User: The target is a DUF3293 domain-containing protein from Deinococcus.

Target sequence: MPDGVPDLGAAFLGSSYGRAGERLWLYVDGPGVLPGWSAPGGRWGIVTAWNPGGAQAGSAENDTAQTRLTGRVQGWSPLSGFNGDGGWREDTLILRGVPLREAARLGRQFGQAAILWGVGRRAALVWLDGPPFSEGLRIERLWLRRADSPGTADCGYTAGL

Starting binder: MTKKEIKEAVEKLKKGEDVDLDKLLKENGVFVDAKTNKLVVPSEEDGVFFSFKPSPELKKKVLEAWNK

This is the structural model for those sequences.
């Protein structure tokens, strides 16, 4: 019997993504909304260097790693953002025009379990744990949506979806 | 890449014609979905992800390009 490893998929689906003035959630059913950081059909990625492996790291470690990531992504006009569910938060960079392979490589280089990448309103949660991409890419194809505010009280997302 | 170029690339891939995979990877994206074994090419319009079942040879080429 596999151990009781926490379900990182549920954590990622329960999180909001984006910028302070634009919080978006991931849904399995479409249609989604076009995020303000994307042109129609634009490629974008949300990456972070915080908390590699999904384990909370110290603030100095996170700051150092994020500085390195920031230096690596200047060619994609990064915007500051964050991921969170009200009980946690990690700073992110939203990359514009970034190819999927490069976003995935960045996430892997910084020890991330997953990244978010997308085209316009369509998102892909891309899993990075495990061996190199010899059998293909583990992804979830999702949509970005705004949620009604009552379901996100106190910046927390706690619904059992 | 423009939406016309992406569409042309998808049609070539379906027909088994040669496509510059490095360019497609750098400018758009292409991958094998490990759960479904389908080849997926993101599109510029409306968040459409074109997908289709690739030949074993095409699947191998795409996987190899990811490892470059």
């Amino acid at each position: 019997m596999p151990d009781g490893v926490p379900d990182l998929g549920a954590a990622f689906l329960g999180s909001s993504y984006g910028r302070a003035g634009e919080r978006l959630w991931l849904y399995v059913d479409g249609p989604g909304v076009l995020p303000g950081w994307s042109a129609p059909g634009g490629r974008w990625g949300i990456v972070t260097a915080w908390n590699p492996g999904g384990a909370q790291a110290g603030s100095a470690e996170n700051d150092t790693a994020q500085t390195r990531l920031t230096g690596r992504v200047q060619g994609w006009s990064p915007l500051s953002g964050f991921n969170g569910d009200g009980g946690w938060r990690e700073d992110t960079l939203i990359l514009r025009g970034v190819p999927l392979r490069e976003a995935a490589r960045l996430g892997r280089q910084f020890g991330q379990a997953a990244i978010l990448w997308g085209v316009g309103r369509r998102a892909a949660l891309v899993w990075l744990d495990g061996p190199p991409f010899s059998e293909g890419l583990r992804i979830e194809r999702l949509w970005l949506r705004r949620a009604d505010s009552p379901g996100t009280a106190d910046c927390g997302y706690t619904a059992g979806l | 890449m423009t939406k016309k170029e992406i569409k042309e690339a998808v049609e070539k891939l379906k027909k088994g014609e040669d496509v510059d995979l490095d360019k497609l990877l750098k400018e758009n994206g292409v991958f094998v979905d490990a759960k479904t074994n389908k080849l997926v090419v993101p599109s510029e319009e409306d968040g459409v992800f074109f997908s289709f079942k690739p030949s074993p040879e095409l699947k191998k080429k795409v996987l190899e390009a990811w490892n470059k």

Every structure and effect here is predicted, and none comes from measurement.

The first step is K26W+V32L+S51Q. What happens?

Advisor: It scores below the starting design, which remains the template, the best design so far and the base for each step. Binder Trp26 lies against target Pro99, Arg101 and Glu102, where lysine only grazed Pro99. Binder Leu32 keeps valine's backbone hydrogen bond to target Leu137, and position 51 stays peripheral. Binder Trp66 loses target Ala104, but the contacts give no clear cause.

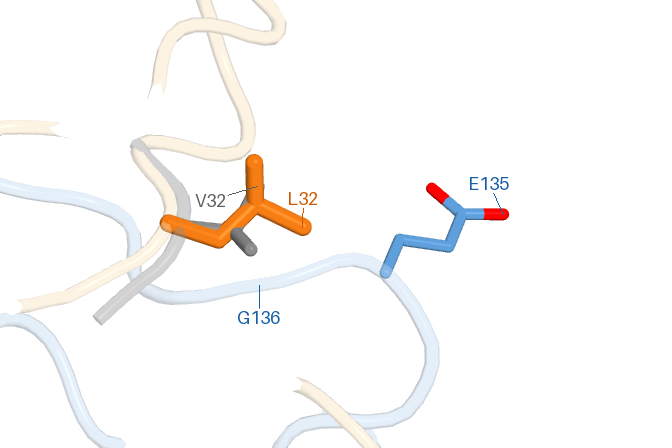
V32L beside target Glu135 and Gly136, with the old side chain gray, the new one orange and target residues blue. The close-ups each come from a single predicted structure, whose polar contacts are dashed; the discussion ignores those that don't recur across predictions.

User: What does D33I+A34S do?

Advisor: It is predicted to be harmless but no gain, so the template stays. In the binder's first strand, Ile33 trades a salt bridge with target Arg141 for simple packing. Binder Ser34 adds a hydrogen bond to the backbone of target Leu137, which may offset that loss.

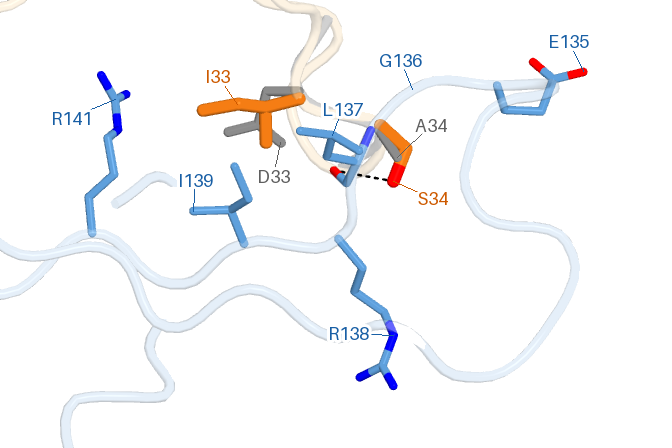
A34S and D33I with target Gly136, Leu137, Ile139 and Arg141.

User: And A34L+P42Y+W66I?

Advisor: Computed binding goes down, and the edits are dropped. In the third helix, binder Trp66 nestles among target Leu100, Arg101, Ala104, Phe133 and Leu137, whereas the smaller isoleucine packs against only Phe133. Binder Leu34 reaches target Pro131, binder Tyr42 leaves target Arg43 and Trp117 for Val119 and Arg122, and the whole binder shifts. Losing the large ring is a plausible cause, though it is not isolated.

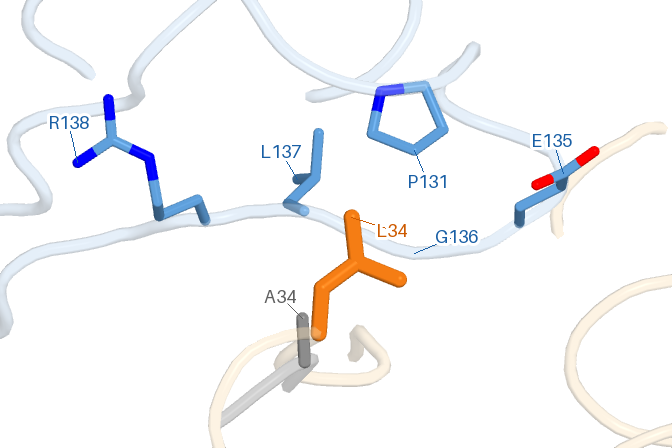
A34L with target Pro131, Gly136 and Leu137.

User: How does L25F+F31Q+S43A+L63H fare?

Advisor: It scores far below the template and is discarded. No reliable bound arrangement emerges, so only the old contacts offer clues. Binder Phe31 rests on target Leu100, Leu137 and Ile139, a hydrophobic patch that polar glutamine probably suits poorly. The replaced leucines also touch the target, at Arg101, Ser134 and Glu135.

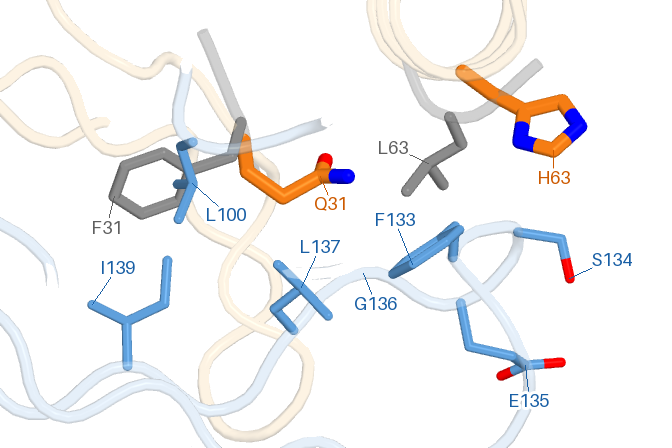
F31Q and L63H with target Leu100, Ser134, Glu135, Leu137 and Ile139.

User: What about E27Q+N28Y+V32H+A34F?

Advisor: The predicted effect is strongly negative, and the template stands. The binder cannot be placed with confidence. In the template, binder Val32 and Ala34 pair their backbones with target Leu137, and binder Asn28 hydrogen-bonds to target Arg43. Bulky rings may disturb this close fit.

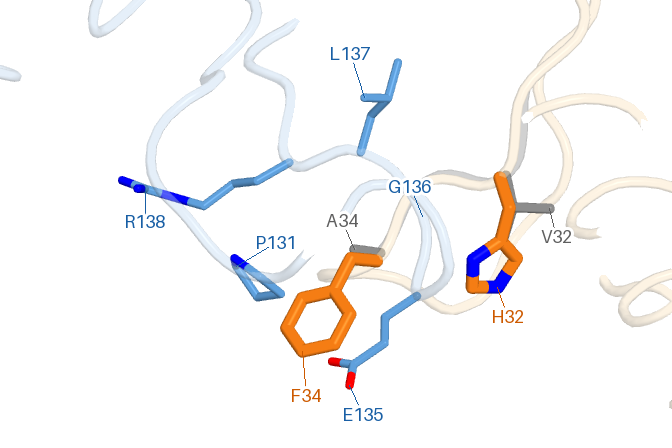
A34F and V32H with target Gly136, Leu137 and Arg138.

User: What comes of L25E+D33H+F49V+L63F?

Advisor: Computed binding goes down sharply, with no dependable complex, and nothing is kept. The edits remove binder Asp33, a salt-bridge partner of target Arg141, and shrink binder Phe49, which covers the target surface around Trp117 and Val119. Either could matter, as could the lost leucines.

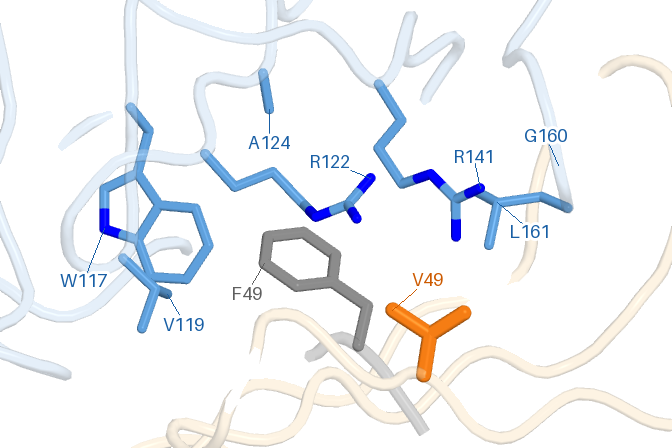
F49V with target Trp117, Val119, Arg122, Ala124 and Arg141.

User: And V40Y+S43Y?

Advisor: The modelled interface improves, and this becomes the template. In the second strand, binder Tyr40 keeps valine's contact with target Arg141 and adds a hydrogen bond, which valine's side chain cannot make. Binder Tyr43 only brushes target Arg43. New backbone hydrogen bonds also link binder Asn28 and Gly47 to target Arg43 and Arg122, respectively. Tyr40 looks the likelier contributor, but the edits are not separated.

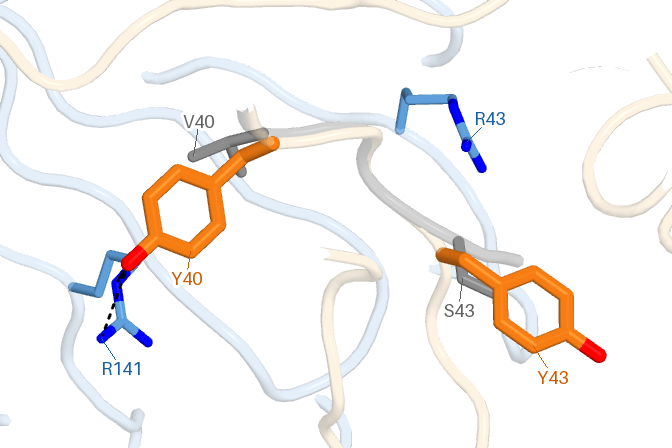
V40Y and S43Y with target Arg43 and Arg141.

User: What does L25I+K26D+F31Y+G47D do?

Advisor: Computed binding goes up, and all four edits join the template. In the second helix, binder Asp26 replaces a positive charge with a negative one and forms a salt bridge with target Arg101, which binder Ile25 still touches. Binder Tyr31 keeps a ring on the hydrophobic patch while hydrogen-bonding to target Arg141. Binder Asp47 loses glycine's bond to target Arg122, a cost the gains apparently outweigh.

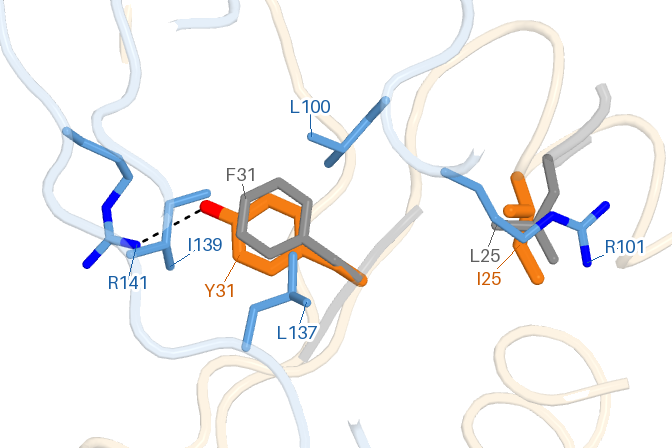
F31Y and L25I with target Leu100, Arg101, Leu137, Ile139 and Arg141.

User: How about I25E+G29W?

Advisor: The pair is predicted to be very harmful and is dropped. Binder Glu25 gains a salt bridge to target Arg101, but binder Asp22 and Asp26 lose theirs, suggesting that the acids compete for one partner. In the adjoining loop, binder Trp29 leans on target Arg43, which loses its bond to the backbone of binder Asn28.

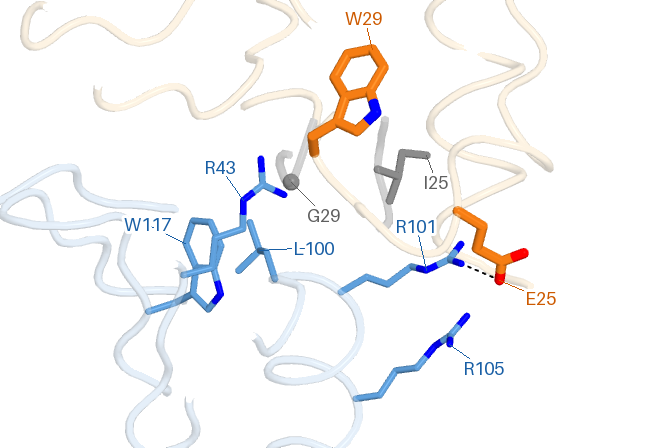
G29W and I25E with target Arg43, Leu100, Arg101 and Trp117.

User: And D26Q+N28Y+A65D?

Advisor: It scores level with the template, which is retained. Binder Gln26 holds target Arg101 by a hydrogen bond in place of the salt bridge, and touches target Pro99. Binder Tyr28 and Asp65 preserve their bonds to target Arg43 and Arg101, respectively. These bonds use the binder's backbone, which may explain the tolerance.

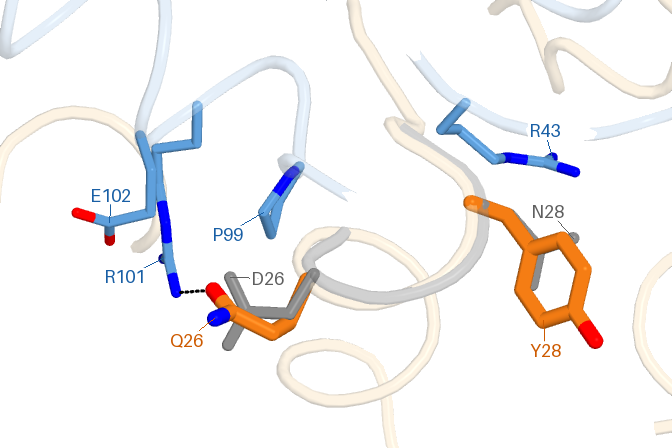
D26Q and N28Y with target Arg43, Pro99 and Arg101.

User: What happens with K35V+E44R?

Advisor: The modelled interface deteriorates badly, so neither is kept. Binder Glu44 fits against target Pro40, Gly41, Val119 and Gly120, and hydrogen-bonds to the Gly41 backbone. Arginine gives this up and merely skims target Arg122, perhaps repelled by the positive surroundings. Binder Val35 gains target Arg138, but binder Tyr40 loses its hydrogen bond to target Arg141.

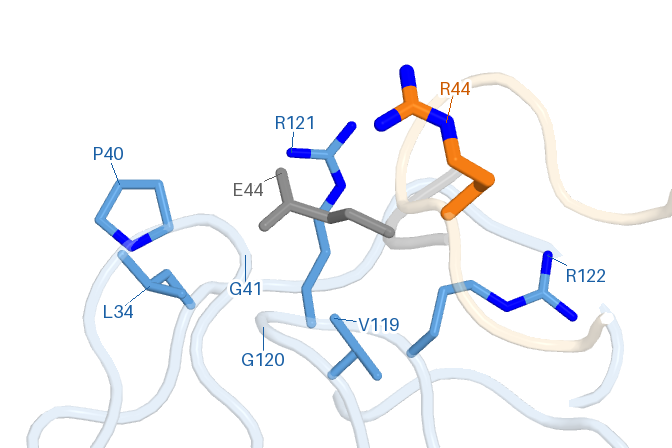
E44R with target Pro40, Gly41, Val119, Gly120 and Arg122.

User: What about A34Q+Y40Q+Y43F+L63W?

Advisor: It scores far below the template and is set aside. Binder Gln40 lets go of target Arg141, and so does the salt bridge from binder Asp33. Binder Gln34 retains its backbone pairing, and binder Trp63 bonds to the backbone of target Phe133. Binder Phe43 finds target Trp117, Ala124 and Ile139, seemingly too little compensation.

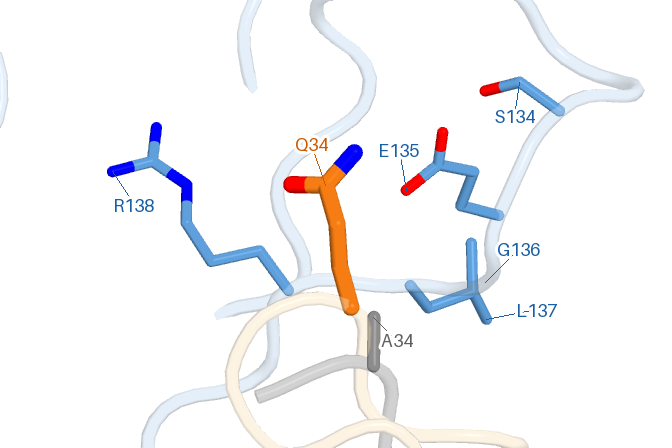
A34Q with target Glu135, Gly136 and Leu137.

User: And N28D+D33Y+E44Y+L63M?

Advisor: The predicted effect is negative, leaving the template unchanged. Binder Asp28 gains a salt bridge with target Arg43, and binder Met63 sits much as leucine did. However, the new tyrosines give up the salt bridge to target Arg141 and the hydrogen bond to target Gly41. Binder Ala34 also loses its backbone bond to target Leu137, suggesting a loosened strand pairing.

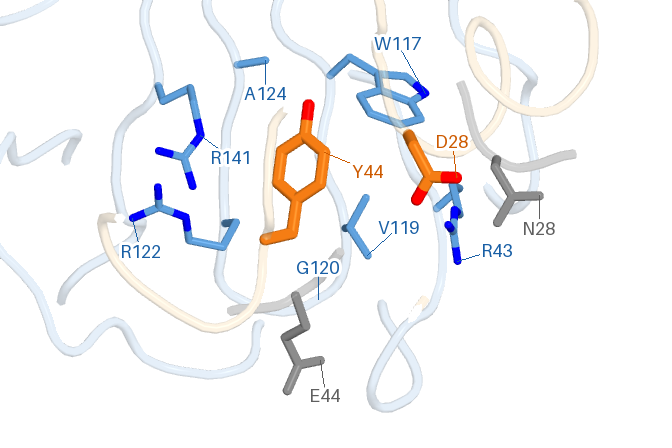
E44Y and N28D with target Arg43, Trp117, Val119 and Arg122.

User: How does A34V+E44I+E45Q+L63Y fare?

Advisor: Computed binding goes down, and the edits are dropped. Binder Val34 touches more of the target, from Glu135 to Arg138. Yet binder Ile44 keeps only target Val119, binder Tyr63 only target Ser134, and binder Gln45 has no lasting partner. Removing loop acids near target Arg121 and Arg122 may contribute.

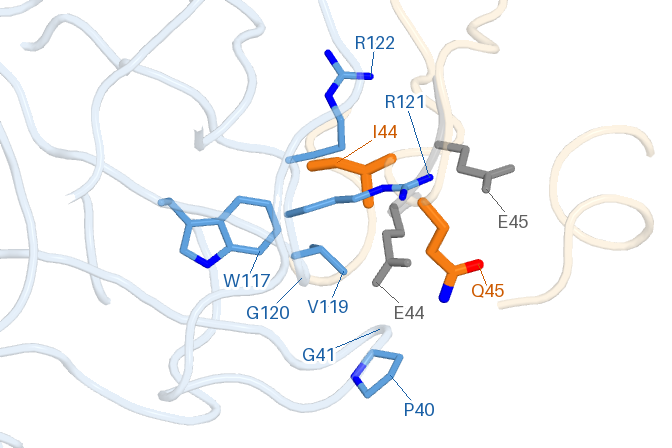
E44I and E45Q with target Gly41, Val119, Arg121 and Arg122.

User: What does D22E+G29D+P42F do?

Advisor: It scores above the template and replaces it. Where glycine hardly reached the target, binder Asp29 forms a salt bridge with target Arg43, hydrogen-bonds to the backbone of target Leu100 and touches target Trp117. A short acid seems well matched here, though its effect is not isolated. Binder Glu22 maintains the bridge to target Arg101. Binder Phe42 trades target Arg43 and Trp117 for Val119, and binder Glu44 releases target Gly41.

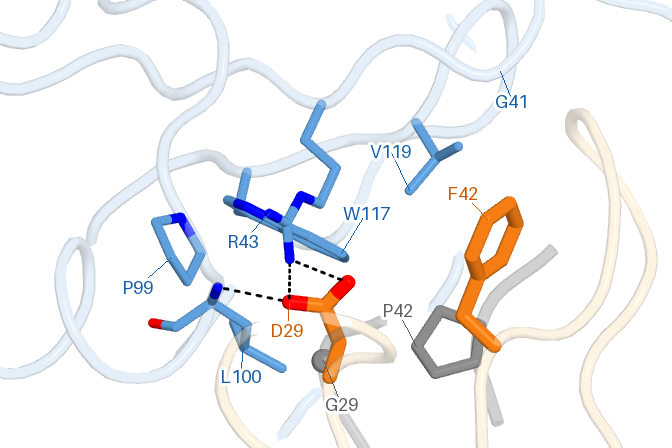
G29D and P42F with target Arg43, Leu100, Trp117 and Val119.

User: And A34S+E45D+D46K?

Advisor: This is predicted to be very harmful and is not kept. Binder Asp46 pairs with target Arg121, whereas lysine shares the arginine's charge and makes no stable contact. The shorter binder Asp45 loses target Gly41. Binder Ser34 adds a hydrogen bond to target Leu137, but links to target Arg101 and Arg141 break elsewhere. The charge reversal is one reasonable suspect.

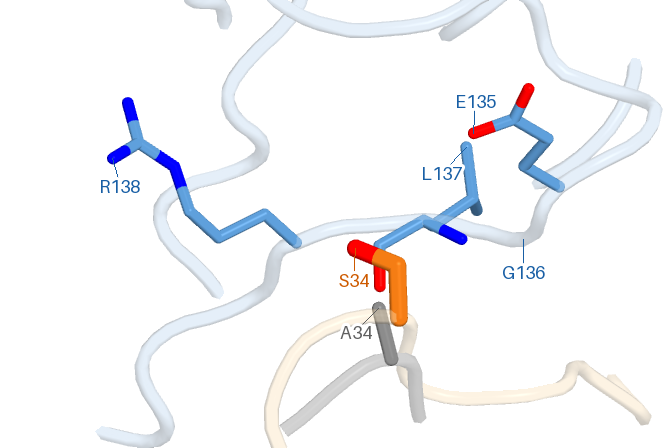
A34S with target Glu135, Gly136, Leu137 and Arg138.

User: What about A34S+Y43S?

Advisor: Computed binding goes down steeply, and the template stays. Binder Ser34 again bonds to target Leu137 but loses target Glu135, and binder Asp33 loses its bridge to target Arg141. Binder Tyr43 has no lasting contact to lose. The contacts do not explain so large a drop, especially as A34S is tolerated alongside D33I in the starting design.

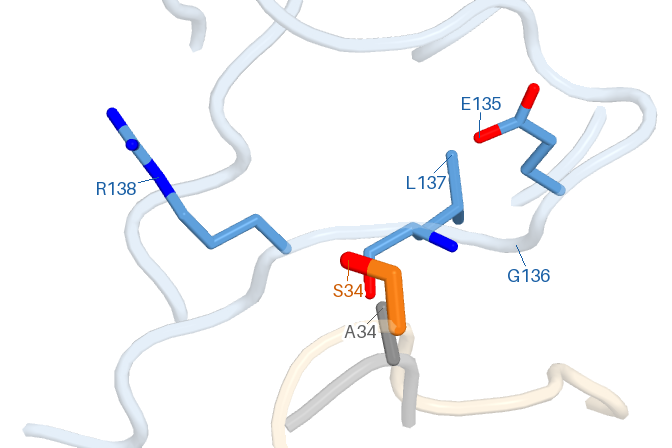
A34S beside the target stretch from Glu135 to Arg138.

User: And Y43S+E45D+F49D?

Advisor: The modelled interface deteriorates, so these are dropped. Binder Asp45 again loses target Gly41, while binder positions 43 and 49 have no firm contact before or after. Farther off, binder Glu22 and Ile25 lose contacts with target Arg101, and binder Phe42 gains target Arg122, Ala124 and Arg141. The effect may therefore be indirect, through how the binder sits.

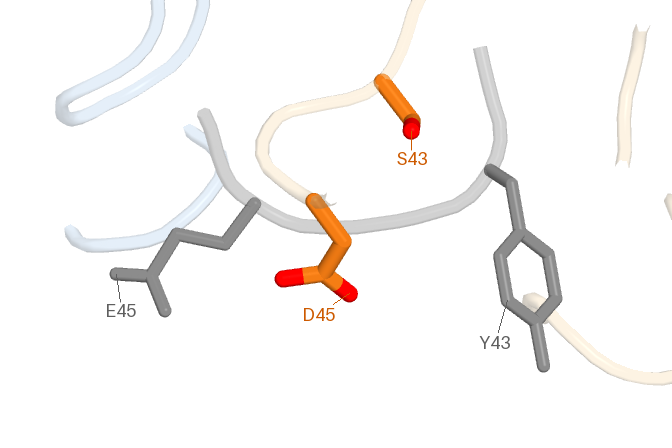
E45D and Y43S, with the old binder laid onto the new pose and no target residue near enough to draw.

User: What comes of Y31W+E45N+D46Y+W66L?

Advisor: The predicted effect is strongly negative, and the template holds. Binder Trp31 covers the hydrophobic patch but lacks tyrosine's hydrogen bond to target Arg141. Binder Leu66 retains only target Arg101, and binder Asn45 loses target Gly41. Binder Tyr46 abandons target Arg121 to spread over Trp117, Val119 and Arg141, possibly displacing binder Asp33 and Tyr40, which lose their hold on Arg141.

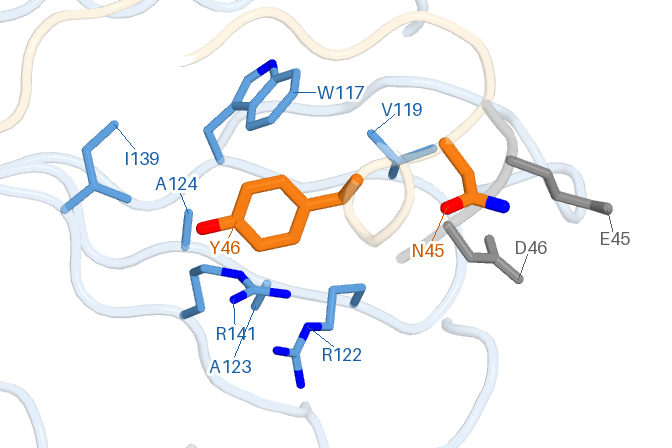
D46Y and E45N with target Trp117, Val119, Arg122 and Arg141, the old binder laid onto the new pose.

User: Which design is best overall, and what does this target want?

Advisor: The best is the template formed at the D22E+G29D+P42F step, which also carries V40Y+S43Y and L25I+K26D+F31Y+G47D. Its computed binding is far above that of the start, and its interface is predicted with confidence.

Final binder: MTKKEIKEAVEKLKKGEDVDLEKLIDENDVYVDAKTNKLYVFYEEDDVFFSFKPSPELKKKVLEAWNK

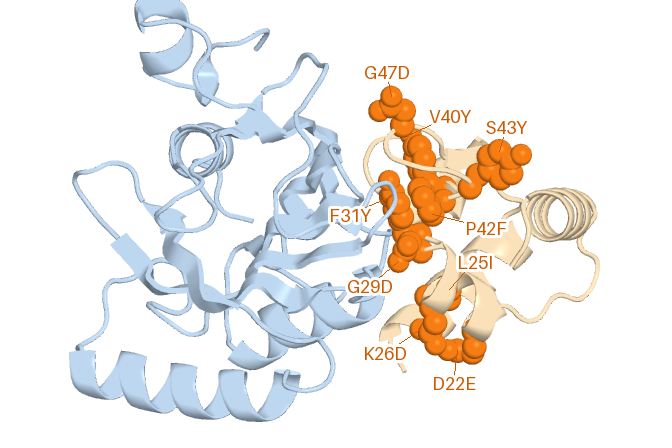
The whole final complex, with the target pale blue, the binder pale orange and side chains that differ from the start as orange spheres.

The predictions favor aromatic anchors on the target's hydrophobic patch: binder Tyr31 on target Leu100, Leu137 and Ile139, and binder Trp66 among target Leu100, Ala104, Phe133 and Leu137. Beside them, binder Val32 and Ala34 pair their backbones with target Leu137, and no step replacing either scores higher.

Around this core, they favor partners for the target's arginines. Binder acids at 22 and 26 meet Arg101, with an aliphatic side chain at 25 alongside. Further acids at 29, 33 and 46 meet target Arg43, Arg141 and Arg121, respectively. Binder tyrosines at 31 and 40 combine packing with hydrogen bonds to target Arg141.

The predictions disfavor designs that shrink binder Trp66, replace the rings at 31 or 40 with glutamine, put positive charges at 44 or 46, or crowd in another acid at 25. Steps replacing binder Tyr43 also score lower, for unclear reasons. Because every step combines edits, each of these preferences is an inference.